Researcher: An arginine projects from a helix at this site, with both a glutamate and another arginine from the binder beside it. It belongs to our target, HsaB, the reductase subunit of a bacterial flavin-dependent monooxygenase.

The target sequence is MSIATDPKTFRRVLGHYPTGVCVITAMQADGKPVGLTAGTFTSVSLDPPLVAFFPDRSSTSWPKIREAGHFCVNVLAEHQEPVCRAFASKAEDKFAGIPYRLSGKGRPILEDIVAWIDCDLYAVHEAGDHFIVLGEVHALDVEQPHKPLLFFQGGFGQFSPLLPAAG

The starting minibinder, of 84 residues, is SEEDERAKAAEKEALFAWFEYTAEKLLKRLAQAIEDGDKEEAEKTQKLIEGLIKNVKDRLKEIETFEESGETPAEYDYRIVFLN

Predicted structure:
Amino acid sequence: MSIATDPKTFRRVLGHYPTGVCVITAMQADGKPVGLTAGTFTSVSLDPPLVAFFPDRSSTSWPKIREAGHFCVNVLAEHQEPVCRAFASKAEDKFAGIPYRLSGKGRPILEDIVAWIDCDLYAVHEAGDHFIVLGEVHALDVEQPHKPLLFFQGGFGQFSPLLPAAG
Amino acid sequence: SEEDERAKAAEKEALFAWFEYTAEKLLKRLAQAIEDGDKEEAEKTQKLIEGLIKNVKDRLKEIETFEESGETPAEYDYRIVFLN
């Protein structure tokens, strides 16, 4: 195995690229919500309006989201590390103690988040041990003027602007 | 190790802050639902409070057993990118 393909080196180097943290939610046909934590999220296109996330092939939540045919992206706030961990866990009910409202199309929007992006499933592509999942955005908004939860070098952090707003 | 104990302490602090914030909000919501006579909202909110307490207890147990936490195969997309 070359140094470039070593998983430990791969994760260490890529951990120097900071990300936000999102929870991808959907409503199943039986009325039970489902969600998974995603740190790999990006805008893709303005026309049509597309976004993407990259679930692991082994995810037990992704097949349920795929069957639902839609999802909402929930951008987590700086105080929501426990929410991130809940949706990354093996818990039977990941929504236990985590309040949410429904979007106009009935998708879960977690409370106290920064922003949400409500999507219909656009396309799914295979990408090694992950999928590339594209969503077509039909509604989005800023929920709360909170600072985002950040992830950098294996740790959670807060956004600190280079030019303070009050100064 | 000292680094491990600092990480556990920081995670507990974040957990308790989130718990206090969320519990206060849900308790106010419960009180309002009771005042409004909204039995469905009161029952839903009570279940959320019970779930919150269970969530915190389970997470505290995971933090105390640090070596075993965070290894959920079903959610590896997060772990592959974040855990470096």

How do they meet?

Modeller: Every structure here is predicted, and every verdict on binding is computed from those structures rather than measured. That target arginine is Arg85, next to binder Glu11 and Arg59. The binder's first helix covers target Pro82, Val83 and Ile98 and reaches the acidic Glu111 and Asp112. Its second helix lies along the target loop from Ala96 to Pro99, and its third contributes binder Tyr78 and Val81.

Researcher: With that as the baseline, what does binder Arg29 to Tyr do in the first helix?

Modeller: It is predicted to be tolerated, with no real change. A salt bridge to target Glu111 becomes a hydrogen bond and packing against the same residue, apparently a fair exchange. Only an improvement replaces the baseline, so Arg29 stays.

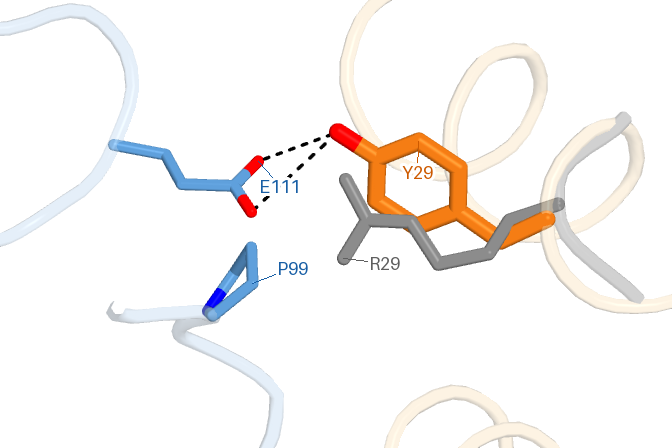
Binder Arg29 to Tyr, with the old side chain gray, the new one orange, and target Pro99 and Glu111 blue. Each close-up shows one of several predicted models, with close polar atoms joined by dashes; some don't hold up in repeat predictions, and the text doesn't count them.

Researcher: And Trp18 to His, in the same helix?

Modeller: That is predicted to be severely damaging. Tryptophan spans target Pro82, Val83 and Ile98, whereas the smaller, more polar histidine reaches only Pro82. The binder shifts and finds other contacts, including a salt bridge from its Asp77 to target Arg85, but these seem unable to make up for uncovering the hydrophobic patch.

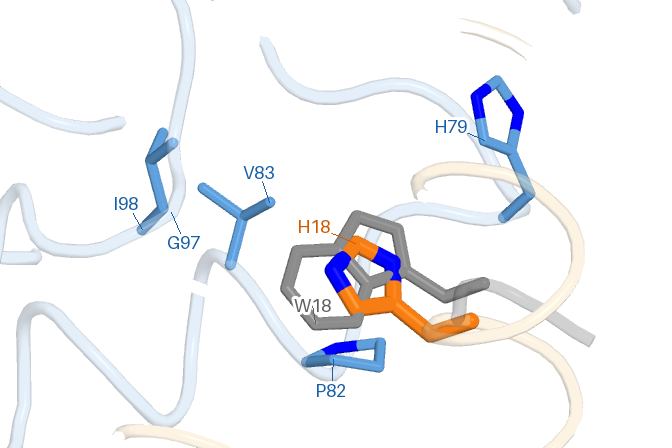
Binder Trp18 to His, with target His79, Pro82, Val83, Gly97 and Ile98.

Researcher: What about Lys25 to His, two turns along?

Modeller: This too comes out as highly damaging in the prediction. Lysine forms salt bridges with target Glu111 and Asp112. Histidine, shorter and mostly uncharged, holds no lasting contact, and binder Leu48 also loses target Gly97. The acidic pair probably needs a positive charge within reach.

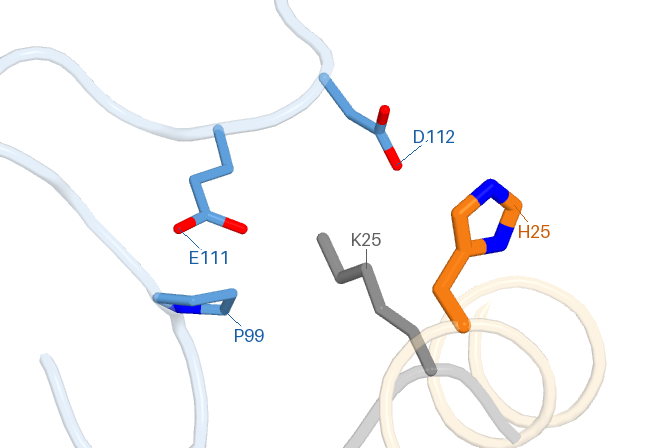
Binder Lys25 to His, beside target Pro99, Glu111 and Asp112.

Researcher: How does Ala14 to Pro fare, earlier in that helix?

Modeller: Proline is predicted to be tolerated, despite its tendency to disturb helices. Like alanine, it only grazes target Glu81 and Pro82. The pose moves: binder Glu11 stops packing against target Arg85 and binder Trp18 leaves target Ile98, while binder Leu83 gains target His130, perhaps in compensation.

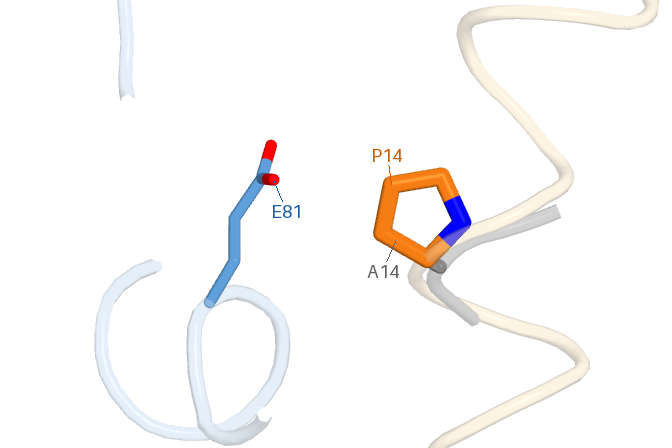
Binder Ala14 to Pro, with target Glu81.

Researcher: In the third helix, what comes of Tyr76 to Phe?

Modeller: The predicted effect is neutral. Tyrosine has no persistent partner, and phenylalanine, lacking the hydroxyl, settles against target Ala88. That small hydrophobic contact seems to add too little to matter.

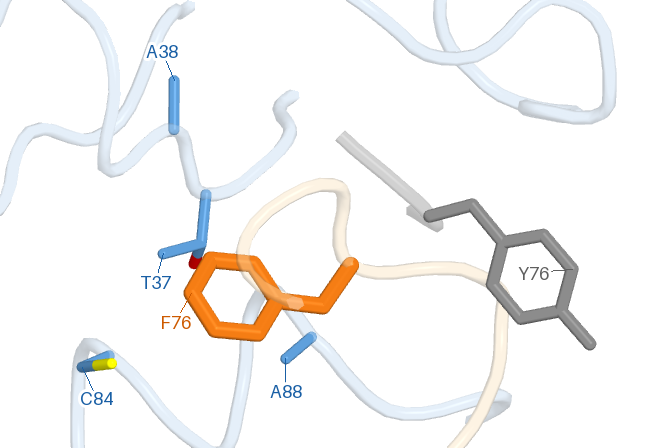
Binder Tyr76 to Phe, with the old binder laid onto the new pose near target Thr37, Ala38, Cys84 and Ala88.

Researcher: And Thr72 to Arg, in a binder loop?

Modeller: It is predicted to be tolerated, without benefit. Threonine makes no stable contact, while arginine brings a positive charge near target Arg85. Binder Glu75 meanwhile gains packing with target Ser89, which may offset any repulsion.

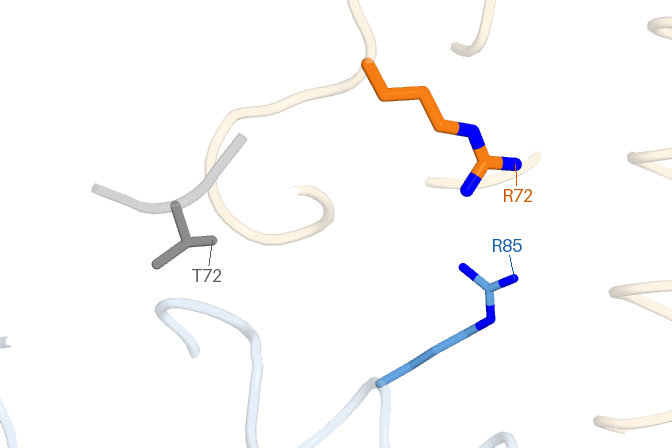
Binder Thr72 to Arg near target Arg85, with the old binder superposed on the new pose.

Researcher: What happens with Gly51 to Lys, in the second helix?

Modeller: The substitution is predicted to be severely damaging. Glycine just brushes target Ala96 and Gly97, and with lysine the binder cannot be placed reliably. There may be no room for a long side chain against that loop, though no trustworthy structure shows a clash.

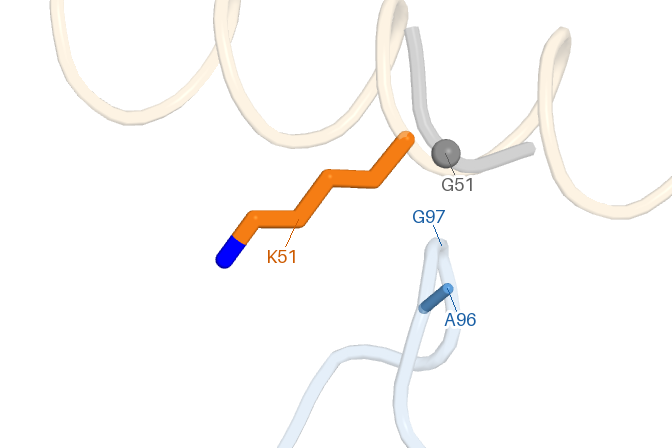
Binder Gly51 to Lys, with target Ala96 and Gly97.

Researcher: One turn back, how about Leu48 to Met?

Modeller: Methionine is predicted to be tolerated, about level with the baseline. Leucine rests on target Gly97 and Pro99. Methionine keeps both and adds target Ile98 as the pose adjusts, so a flexible hydrophobic chain appears to do the same job.

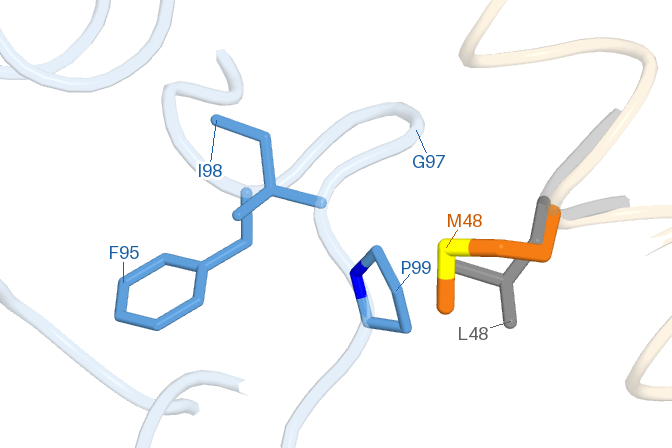
Binder Leu48 to Met, with target Phe95, Gly97, Ile98 and Pro99.

Researcher: And Leu48 to Lys?

Modeller: Here the predicted damage is large. Leucine's fit against target Gly97 and Pro99 gives way to a complex with no dependable arrangement. A plausible reason is the cost of burying a charge against a largely nonpolar stretch of loop.

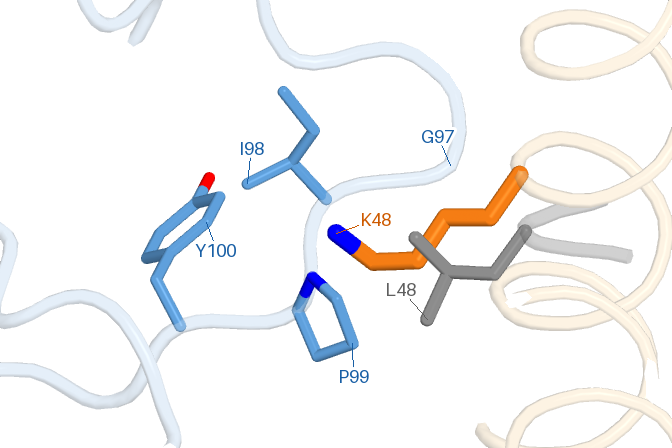
Binder Leu48 to Lys, with target Gly97, Ile98, Pro99 and Tyr100.

Researcher: Back in the first helix, what does Ala14 to Lys do?

Modeller: It is predicted to be strongly damaging. Where alanine hardly meets the target, lysine packs against target Glu81 and forms a salt bridge with it. But the binder moves, losing the packing of its Glu11 on target Arg85 and its Leu15 on target Pro82. The tolerated proline also loses the former, so Leu15 is the likelier explanation. A new salt bridge can come at the expense of the surrounding fit.

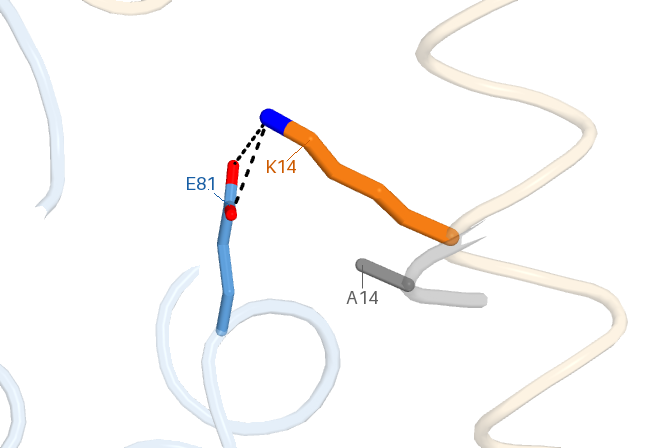
Binder Ala14 to Lys, beside target Glu81.

Researcher: What about Trp18 to Arg?

Modeller: Arginine is predicted to be very damaging. Tryptophan's cover over target Pro82, Val83 and Ile98 is removed, and no credible pose emerges. Together with the histidine round, this suggests the patch prefers a broad hydrophobic ring.

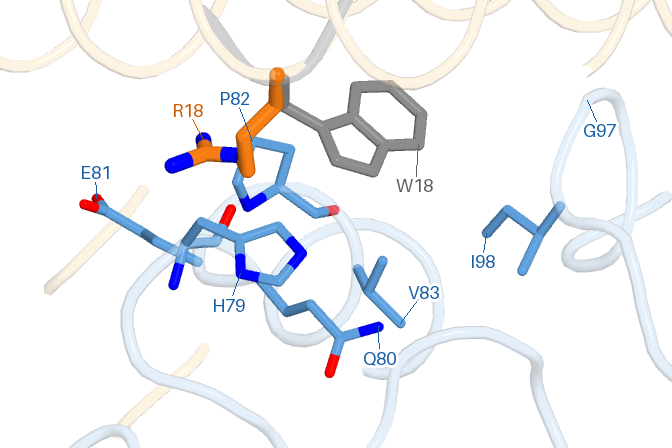
Binder Trp18 to Arg, with the variant laid onto the earlier pose among target residues including Pro82, Val83 and Ile98.

Researcher: And Asp77 to Asn, in the third helix?

Modeller: That is predicted to be advantageous, and it becomes the baseline. Aspartate has no steady partner. In a shifted pose, asparagine hydrogen bonds to target Arg85 and the backbone of target Gly154, and lies against target Phe151. Binder Tyr78 also gains packing with target Arg12 and Gly15, plus a hydrogen bond to that arginine's backbone. A neutral amide is probably easier to bury here, and unlike a carboxylate it can donate hydrogen bonds.

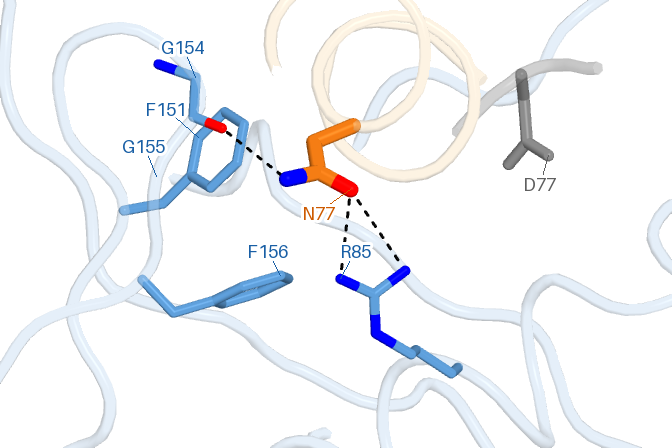
Binder Asp77 to Asn, with the old binder laid onto the new pose by target Arg85, Phe151, Gly154, Gly155 and Phe156.

Researcher: With Asn77 in place, how does Leu83 to Asn fare in the binder's tail?

Modeller: It is predicted to be tolerated, leaving the baseline as it is. Leucine has backbone hydrogen bonds with target Arg11 and His130 and leans on that histidine, while asparagine bonds only to Arg11. Binder Phe82 trades target Arg11 and Leu14 for Phe151, and binder Tyr78 loses its bond to target Arg12. The tail seems able to rearrange at little cost.

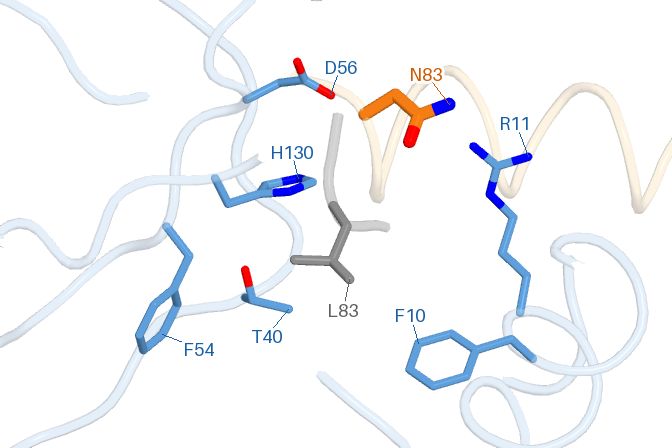
Binder Leu83 to Asn, with target residues including Arg11, Thr40 and His130.

Researcher: What comes of Arg59 to Gln, in the second helix?

Modeller: Glutamine is predicted to be advantageous and joins Asn77 in the baseline. The binder's arginine sits near the like charge of target Arg85. Glutamine instead packs against target Pro82 and hydrogen bonds to its backbone. Relieved repulsion and the new contacts probably both help, even though binder Glu11 now approaches the like charge of target Glu81.

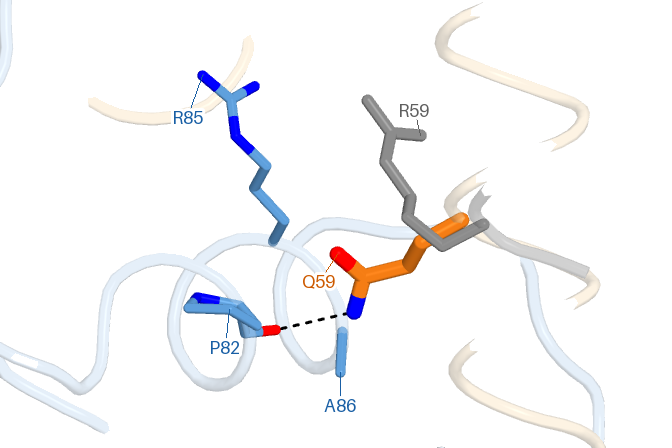
Binder Arg59 to Gln, with target Pro82, Arg85 and Ala86.

Researcher: And Tyr21 to Arg, in the first helix?

Modeller: The prediction is essentially unchanged. Tyrosine packs against target His79 and Asp112 and hydrogen bonds to the latter. Arginine packs and hydrogen bonds with His79 and forms a salt bridge to Asp112, but binder Lys25 loses its own bridge there. One pairing appears simply to replace another.

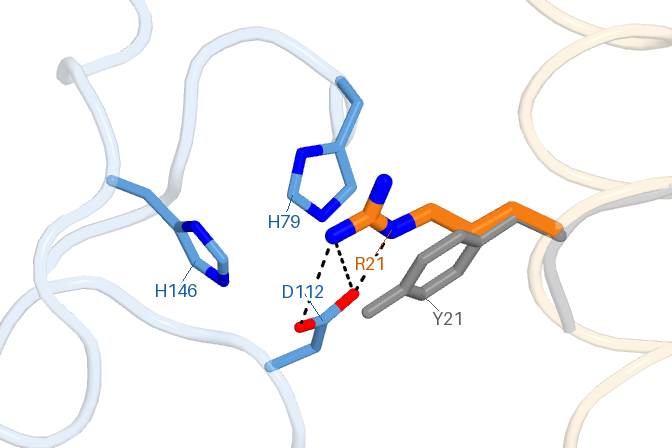
Binder Tyr21 to Arg, with target His79, Asp112 and His146.

Researcher: What does Leu48 to Phe do in the second helix?

Modeller: It is predicted to be damaging. The ring keeps leucine's contacts with target Gly97 and Pro99 and adds Ile98, as methionine does, so local contacts don't explain the result. Farther away, binder Asn84 gains target Ala88, but binder Tyr78 loses target Gln153 and binder Phe82 loses target Arg11 and Leu14. The rigid ring may subtly alter how the binder sits.

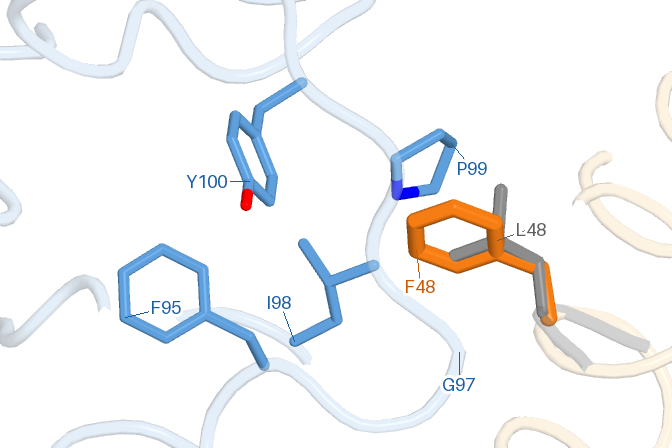
Binder Leu48 to Phe, with target Phe95, Gly97, Ile98, Pro99 and Tyr100.

Researcher: How about Phe82 to His, in the tail?

Modeller: Histidine is predicted to be tolerated, with no gain. Phenylalanine lies against target Arg11, Leu14 and Thr40 and has a backbone hydrogen bond with that arginine. Histidine merely skims Leu14 and Thr40, which suggests the lost contacts contribute little.

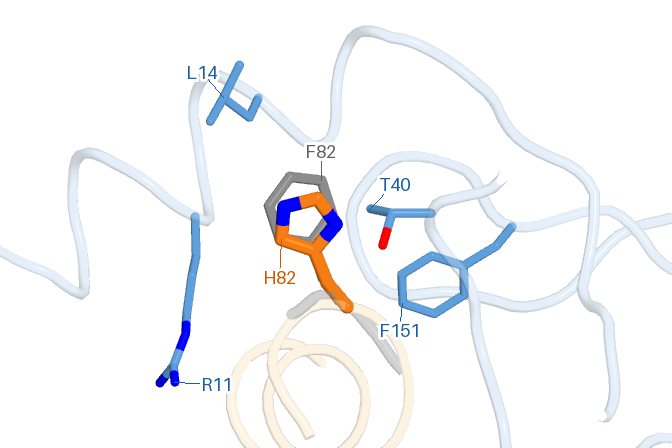
Binder Phe82 to His, with target Arg11, Leu14, Thr40 and Phe151.

Researcher: And next door, Leu83 to Gly?

Modeller: This is predicted to make no appreciable difference. Leucine's contacts with target Arg11, Thr40 and His130 vanish, leaving glycine faintly touching target Asp56. Binder Phe82 swaps target Arg11 and Leu14 for Gly39 and Phe151, and binder Tyr78 stops packing against target Arg12. Again, the tail seems to have comparable alternative placements.

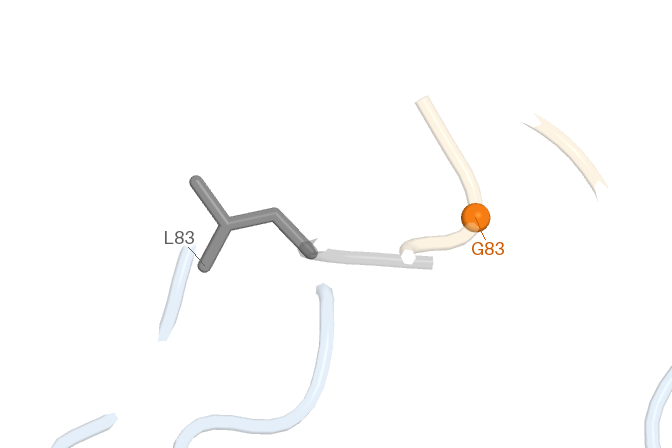
Binder Leu83 to Gly, with the old binder laid onto the new pose and no target residue close enough to draw.

Researcher: Which design is best overall?

Modeller: The one carrying Asp77 to Asn and Arg59 to Gln, which together are predicted to be strongly advantageous over the start, with a confidently modelled interface.

Its sequence is SEEDERAKAAEKEALFAWFEYTAEKLLKRLAQAIEDGDKEEAEKTQKLIEGLIKNVKDQLKEIETFEESGETPAEYNYRIVFLN

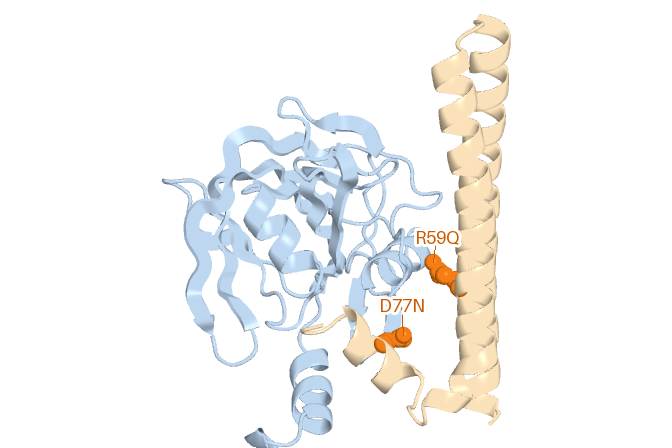
The whole final complex, with the target pale blue, the binder pale orange, and binder Gln59 and Asn77 as orange spheres.

Researcher: So what does this target want from a binder?

Modeller: The predictions favor a large hydrophobic ring at binder position 18, over target Pro82, Val83 and Ile98, and a long positive side chain at 25, facing target Glu111 and Asp112. Against the target loop around Gly97, they favor leucine or methionine at binder position 48 and keeping glycine at 51. Near target Arg85, they prefer neutral amides at binder positions 59 and 77 that can hydrogen bond to the target backbone.

Binder positions 21, 29, 72, 76, 82 and 83 accept the substitutions tried, without improvement. The predictions argue against histidine or arginine at 18, histidine at 25, lysine at 14, 48 or 51, and phenylalanine at 48. They also caution against adding a contact that disturbs the packing already in place.